# Designing a minibinder for a baseplate plug protein

The target is the cyanophage baseplate Pam3 plug gp18 domain-containing protein from Formicincola oecophyllae, possibly just one domain of it.

Target sequence: MITIYFEPSQYTAPPFQFSCALAEDNMTVSITWNAAAGRWYFRLQDGSFETLLYRPLIASPVDYDFNLVAGLSASSIVFREATQMFEITP

Starting binder: MSENEAAKEWIRKQLKELLEDYKRMAPALEAAKRDDGGDEEEIRELREEMRSVEDMIKDLKKKLKDLDDEDDDRAA

All structures and binding effects here are computed, not measured.

## Ala7Ser, Met25Asn and Val53Lys

Problem: Binder Ala7 and Met25, in helix 1, touch target Tyr64 and Ala37; binder Val53, in helix 2, meets target Pro56. Would Ala7Ser, Met25Asn and Val53Lys alter binding?

Solution: No, essentially no difference is predicted. Lys53 hydrogen-bonds to target Tyr41, but Ser7 and Asn25 give up their predecessors' packing, and the binder's salt bridge to target Arg39 disappears. Gains and losses may cancel. The starting design remains the running best.

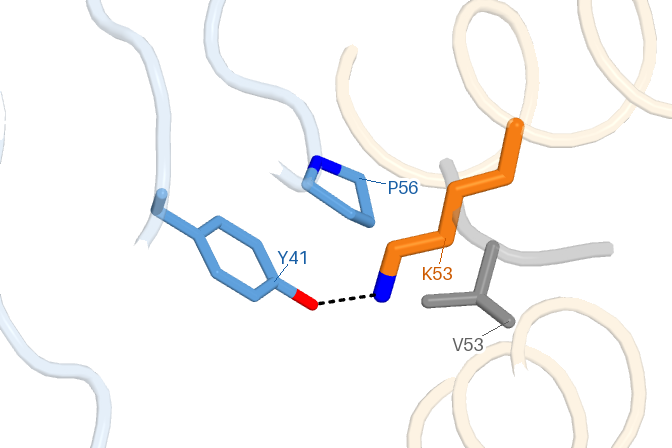
Val53Lys beside target Tyr41 and Pro56, with the old side chain gray, the new one orange and target residues blue. Dashes in these pictures mark polar contacts in a single prediction; only those that persist from model to model count as bonds in the text.

## Ile11Val, Gln14Glu and Leu18Lys

Problem: In helix 1, Ile11 grazes target Tyr64, while Gln14 and Leu18 rest against target Ile58 and Pro56. Is the Ile11Val, Gln14Glu, Leu18Lys mutant a weaker or stronger partner?

Solution: Weaker, the prediction suggests, with no reliable bound arrangement. Charges beside a nonpolar patch may be costly, though no single change can be blamed. The mutant is dropped.

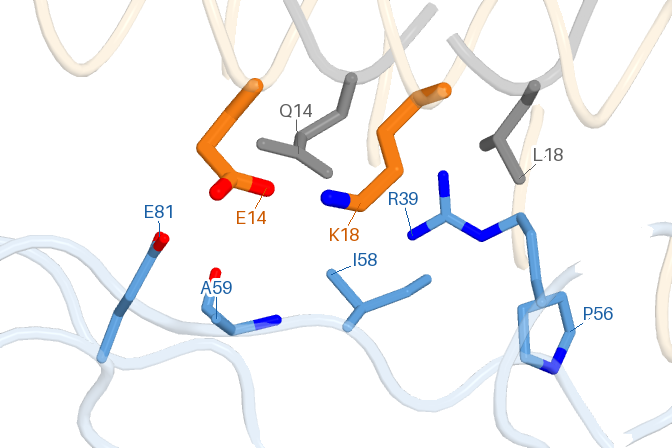
Leu18Lys and Gln14Glu near target Arg39, Pro56, Ile58 and Ala59.

## Asp59Glu

Problem: Binder Asp59, in helix 2, hardly reaches target Arg55. Evaluate the effect of Asp59Glu on affinity.

Solution: Predicted affinity increases. Glu59 forms a salt bridge with target Arg55 and lies against target Phe66. The extra methylene probably brings the same charge within reach. This mutant becomes the running best.

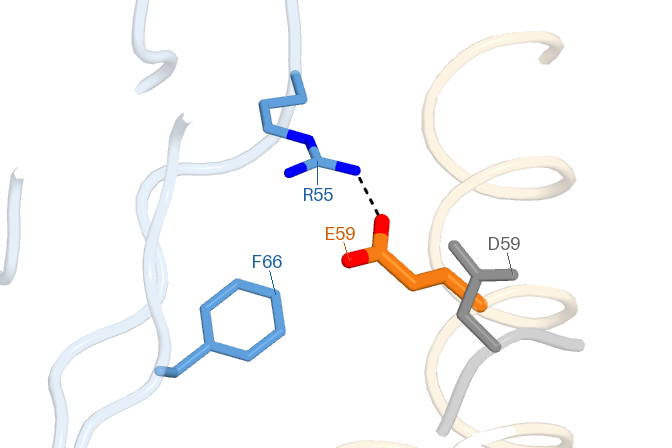
Asp59Glu with target Arg55 and Phe66.

## Asp21Lys

Problem: Binder Asp21, in helix 1, forms a salt bridge with target Arg39. Would Asp21Lys make the binder bind any differently from the running best?

Solution: Yes, far more weakly in the prediction, which yields no dependable complex. Reversing the charge likely turns attraction to the arginine into repulsion. Asp21 stays.

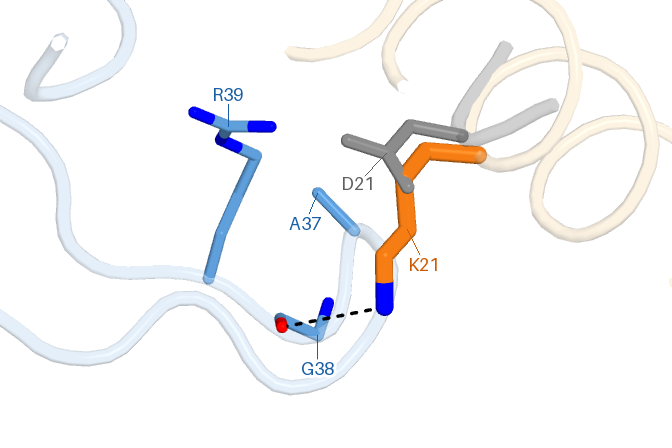
Asp21Lys near target Ala37, Gly38 and Arg39.

## Ala28Val

Problem: Binder Ala28, in helix 1, only brushes Ala36 in a target loop. Is the Ala28Val mutant a weaker or stronger partner?

Solution: Stronger, by prediction. Val28 settles against target Ala36, its added methyl groups plausibly closing a small nonpolar gap. Binder Ser52 also gains a hydrogen bond to target Tyr41. Val28 joins Glu59 in the running best.

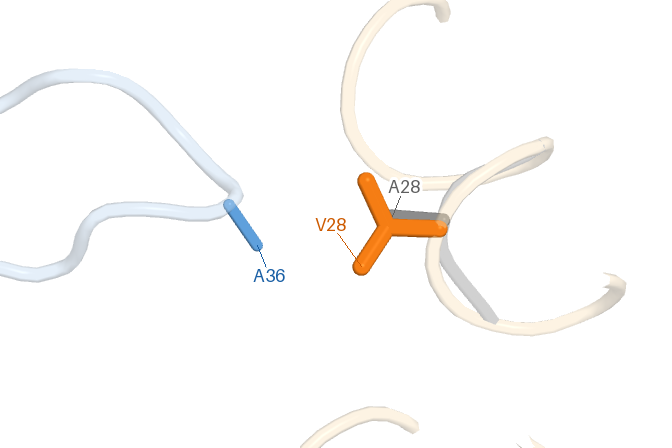
Ala28Val with target Ala36.

## Ser52Ala

Problem: Binder Ser52, in helix 2, now hydrogen-bonds to target Tyr41. Evaluate the effect of Ser52Ala on affinity.

Solution: There is no discernible effect on computed affinity. Ala52 only skims target Tyr41, Tyr54, Arg55 and Pro56. The hydroxyl seems dispensable, perhaps because alanine's preference for helices offsets the lost bond. The running best keeps Ser52.

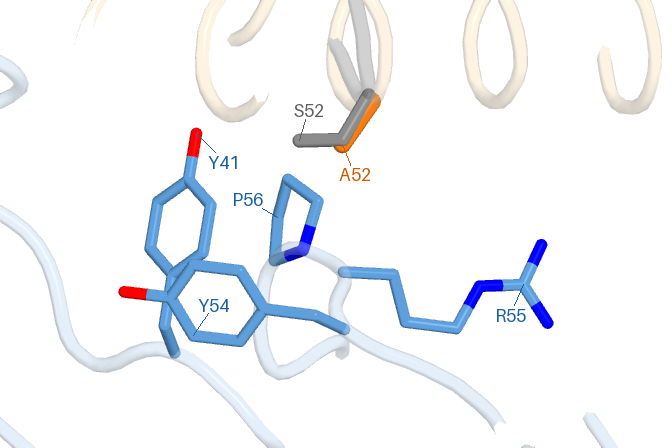
Ser52Ala among target Tyr41, Tyr54, Arg55 and Pro56.

## Glu3Asp, Ile11Val and Arg24Lys

Problem: Binder Glu3, in a loop, and Ile11 lightly touch target Asp63 and Tyr64. Binder Arg24, in helix 1, hydrogen-bonds to the backbone of target Ala37. Would Glu3Asp, Ile11Val and Arg24Lys alter binding?

Solution: Yes, weaker binding is predicted. Lys24 preserves the backbone bond, but Asp3 and Val11 make no lasting contact, and binder Glu59 leaves target Phe66. These modest losses do not clearly explain the decline. The changes are discarded.

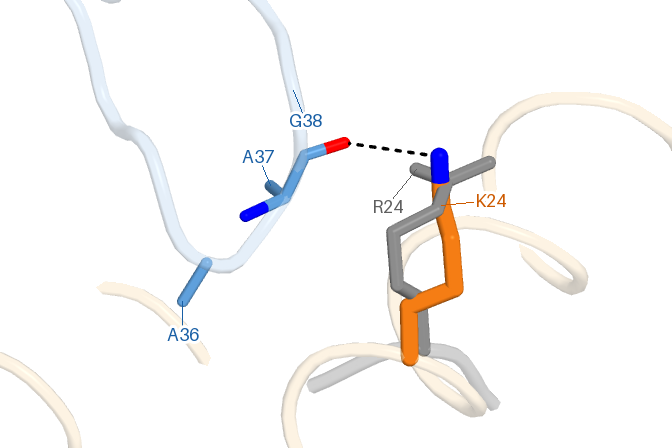
Arg24Lys beside target Ala36, Ala37 and Gly38.

## Glu3Pro

Problem: Binder Glu3, near the N-terminus, has only a glancing contact with target Asp63. Is the Glu3Pro mutant a weaker or stronger partner?

Solution: Apparently neither, according to the prediction. Pro3 has no persistent partner on the target, and this peripheral loop position probably contributes little. Glu3 stays.

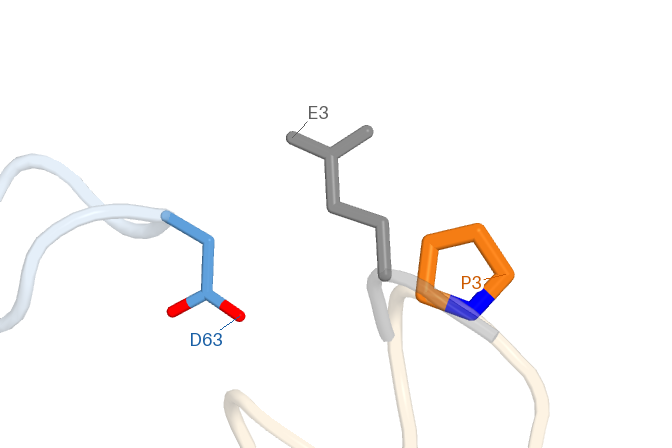
Glu3Pro near target Asp63.

## Leu60Pro

Problem: Binder Leu60, in helix 2, leans on target Phe66. Evaluate the effect of Leu60Pro on affinity.

Solution: Predicted affinity decreases sharply, and no convincing complex emerges. Proline lacks the amide hydrogen that a helix needs, so it likely distorts helix 2 while removing leucine's hydrophobic contact. Leu60 is retained.

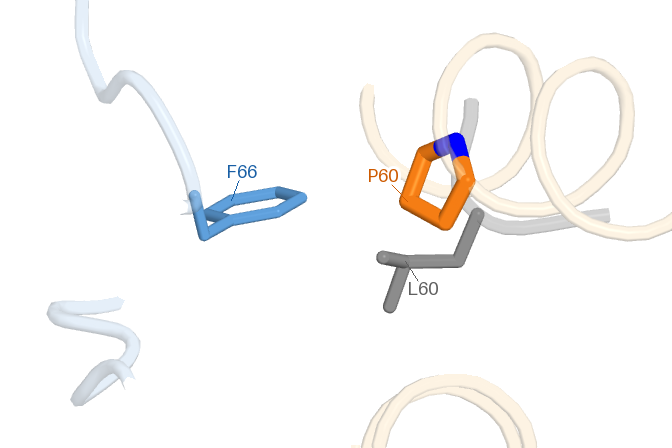
Leu60Pro with target Phe66.

## Ala7Pro, Ile11His and Ser52Ala

Problem: Binder Ala7 rests on target Tyr64, which Ile11 grazes, and binder Ser52 bonds to target Tyr41. Would Ala7Pro, Ile11His and Ser52Ala alter binding?

Solution: Yes, modelled binding weakens. Pro7 and His11 both meet target Tyr64, but Ala52 loses the hydrogen bond, and binder Glu59 and Lys63 slip off target Phe66. Ser52Ala alone was neutral, which points toward the helix 1 changes or the combination. The running best stands.

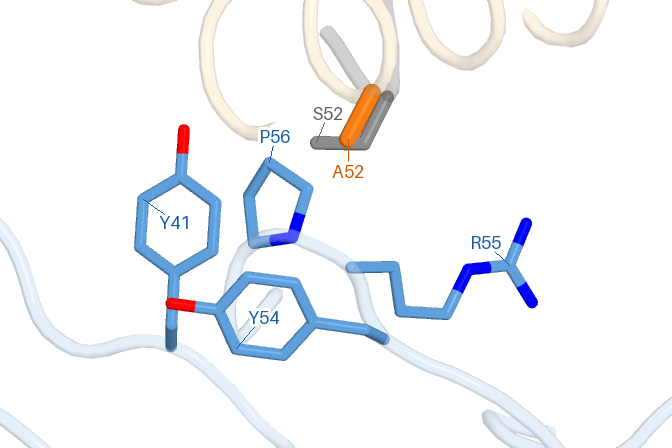
Ser52Ala with target Tyr41, Tyr54, Arg55 and Pro56.

## Gln14Asn, Arg24Gln and Glu49Leu

Problem: Binder Gln14 now just skims target Ile58, and binder Arg24 bonds to the target's Ala37 backbone. In helix 2, Glu49 hydrogen-bonds to target Asn34, Tyr41 and Tyr54. Is the Gln14Asn, Arg24Gln, Glu49Leu mutant a weaker or stronger partner?

Solution: Weaker, it appears from the model. Asn14 stays marginal, Gln24 loses the backbone bond, and Leu49 touches the tyrosines without hydrogen bonding. These polar losses may outweigh a new salt bridge from binder Glu17 to target Arg39. Nothing is carried forward.

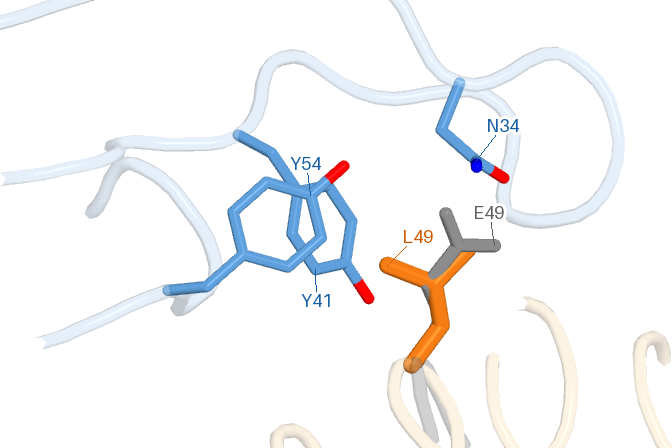
Glu49Leu with target Asn34, Tyr41 and Tyr54.

## Leu18Phe, Ser52Lys and Glu59His

Problem: Binder Leu18 covers target Pro56 and Ile58, Ser52 bonds to target Tyr41, and Glu59 pairs with target Arg55. Evaluate the effect of Leu18Phe, Ser52Lys and Glu59His on affinity.

Solution: Computed affinity falls steeply, with no trustworthy placement of the binder. Crowding by Phe18 or Lys52 and loss of the negative charge at 59 could each contribute. The mutant is set aside.

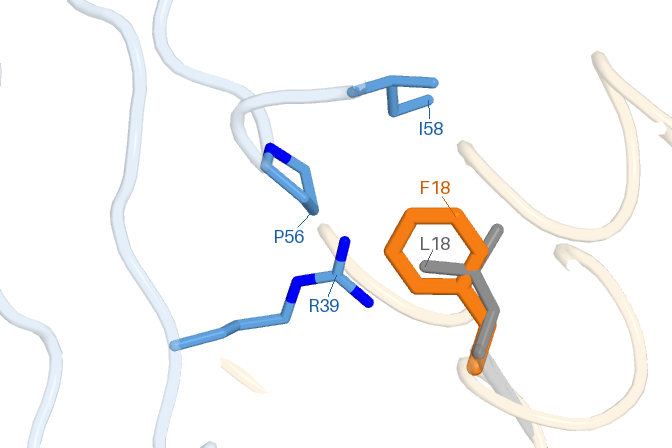
Leu18Phe near target Arg39, Pro56 and Ile58.

## Glu59Asp

Problem: Binder Glu59 forms a salt bridge with target Arg55 and touches target Phe66. Would Glu59Asp leave the binder binding any differently?

Solution: Yes, it is expected to bind more weakly. Asp59 loses the salt bridge and scarcely reaches target Phe66. This mirrors Asp59Glu and supports the idea that length matters here. Glu59 stays.

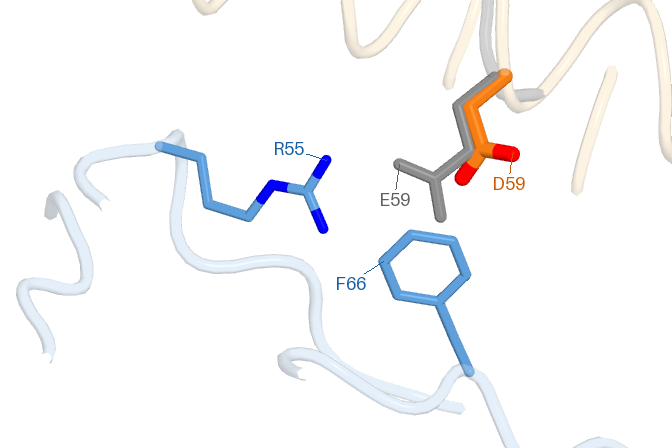
Glu59Asp with target Arg55 and Phe66.

## Lys63Tyr

Problem: Binder Lys63, in helix 2, lies along target Phe66. Is the Lys63Tyr mutant a weaker or stronger partner?

Solution: Neither, as modelled. Tyr63 also contacts target Phe66, while binder Glu59 loses touch with that ring. Lysine's hydrocarbon stem may already supply enough packing. The running best keeps Lys63.

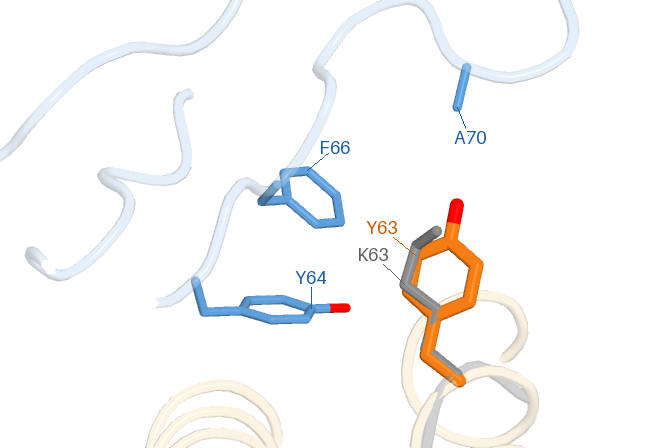
Lys63Tyr near target Tyr64, Phe66 and Ala70.

## Glu49Trp

Problem: Binder Glu49 nestles against target Tyr41 and Tyr54, hydrogen-bonding to both and to target Asn34. Evaluate the effect of Glu49Trp on affinity.

Solution: Predicted affinity decreases. Trp49 touches target Asn34 and keeps the backbone bond to Tyr41, but loses the other bonds and the tyrosine packing. The site seems to suit a carboxylate better than a bulky ring. Glu49 remains.

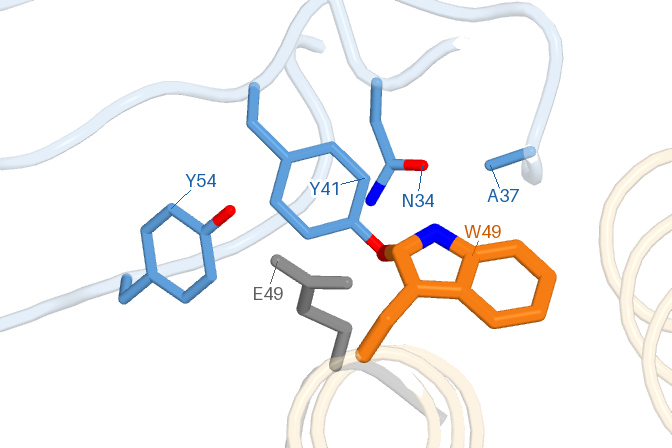
Glu49Trp among target Asn34, Ala37, Tyr41 and Tyr54.

## Met25Trp

Problem: Binder Met25, in helix 1, sits against target Ala36 and Ala37. Would Met25Trp make any difference to binding?

Solution: Yes, much weaker binding is predicted. Trp25 keeps those contacts and adds target Asn34, but binder Val28 loses target Ala36, and binder Glu49 loses its bonds to target Tyr41 and Tyr54. The rigid ring probably pushes its neighbours out of place. Met25 is kept.

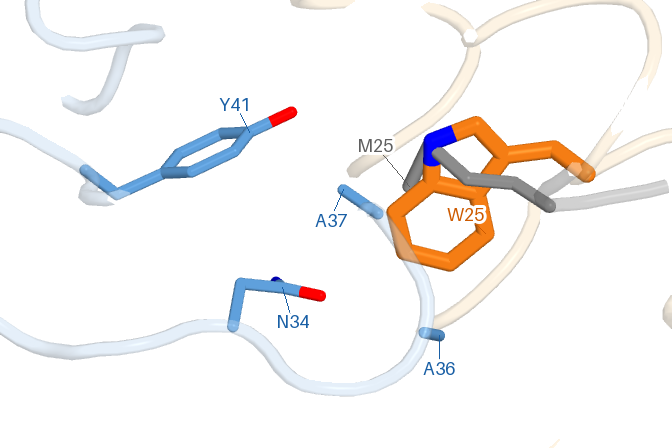
Met25Trp with target Asn34, Ala36, Ala37 and Tyr41.

## Glu49Tyr, Leu60Trp and Lys63Arg

Problem: In helix 2, Glu49 bonds to target Asn34, Tyr41 and Tyr54, while Leu60 and Lys63 contact target Phe66. Is the Glu49Tyr, Leu60Trp, Lys63Arg mutant a weaker or stronger partner?

Solution: Far weaker by prediction, with no credible binding mode. Losing the carboxylate at 49 and crowding position 60 are plausible causes, but cannot be separated from each other or from Lys63Arg. The running best is unchanged.

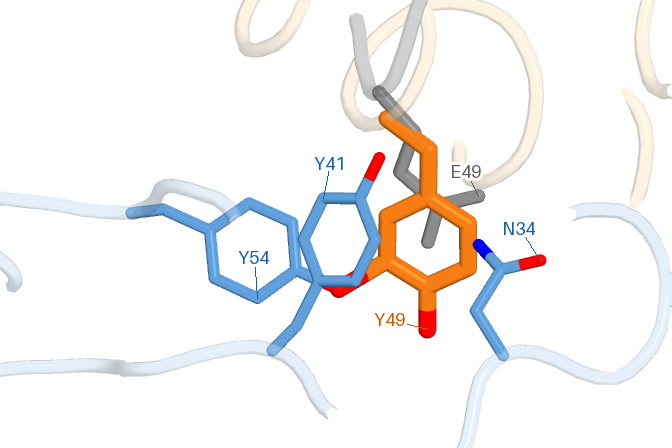
Glu49Tyr near target Asn34, Tyr41 and Tyr54.

## Ala7Pro, Val53Ala and Met56Ser

Problem: Binder Ala7 touches target Tyr64. In helix 2, Val53 grazes target Tyr41 and Pro56, and Met56 spreads across target Arg55, Pro56, Ile58 and Phe66. Evaluate the effect of Ala7Pro, Val53Ala and Met56Ser on affinity.

Solution: Predicted affinity increases greatly. Pro7 and Ala53 keep similar contacts, while Ser56 hydrogen-bonds to target Arg55 and still meets Pro56. Binder Glu17 and Glu45 gain salt bridges to target Arg39 and Arg43. Smaller side chains may let helix 2 seat better, though no change can be credited alone. This mutant becomes the running best.

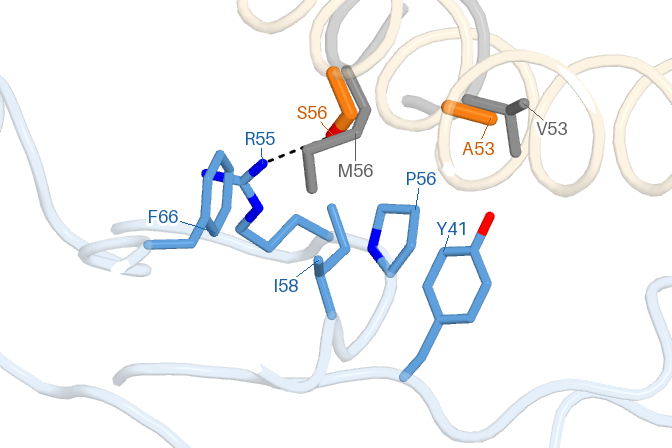
Met56Ser and Val53Ala with target Tyr41, Arg55, Pro56, Ile58 and Phe66.

## The overall best design

That last mutant is the overall best, carrying Ala7Pro, Ala28Val, Val53Ala, Met56Ser and Asp59Glu. Its interface is confidently modelled, and its predicted binding is far stronger than the starting design's.

Final binder: MSENEAPKEWIRKQLKELLEDYKRMAPVLEAAKRDDGGDEEEIRELREEMRSAEDSIKELKKKLKDLDDEDDDRAA

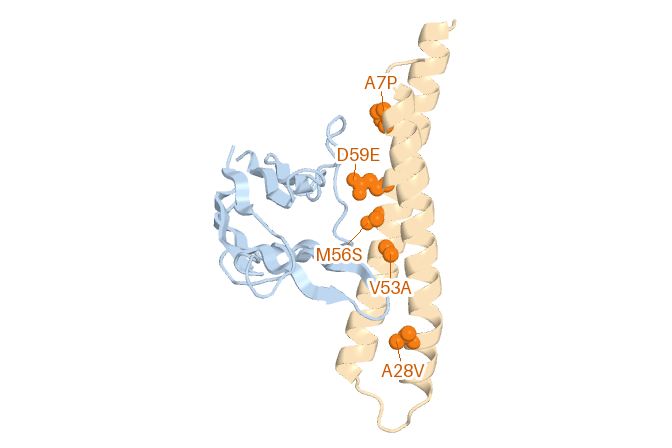
The final complex, with the target pale blue, the binder pale orange and side chains that differ from the start as orange spheres.

## What this target wants from a binder

The predictions favor acidic side chains facing the target's arginines: binder Asp21 and Glu17 at Arg39, Glu45 at Arg43, and Glu59, rather than the shorter aspartate, at Arg55. They also favor binder Glu49 for hydrogen bonding with target Asn34, Tyr41 and Tyr54.

Nonpolar packing carries much of the rest. Binder Trp10, never varied, contacts target Ile58, Pro61, Tyr64 and Phe66, while binder Leu18 covers target Pro56 and binder Leu60 meets target Phe66. The target's Ala36 and Ala37 loop suits the binder's moderately sized Met25 and Val28, with Arg24 bonding to its backbone. Small residues at binder positions 53 and 56 are favored, though only tested together and alongside Pro7. Binder positions 3, 52 and 63 tolerate the single changes tried.

The predictions argue against a positive charge at binder position 21, tryptophan at 25 or 49, and proline at 60.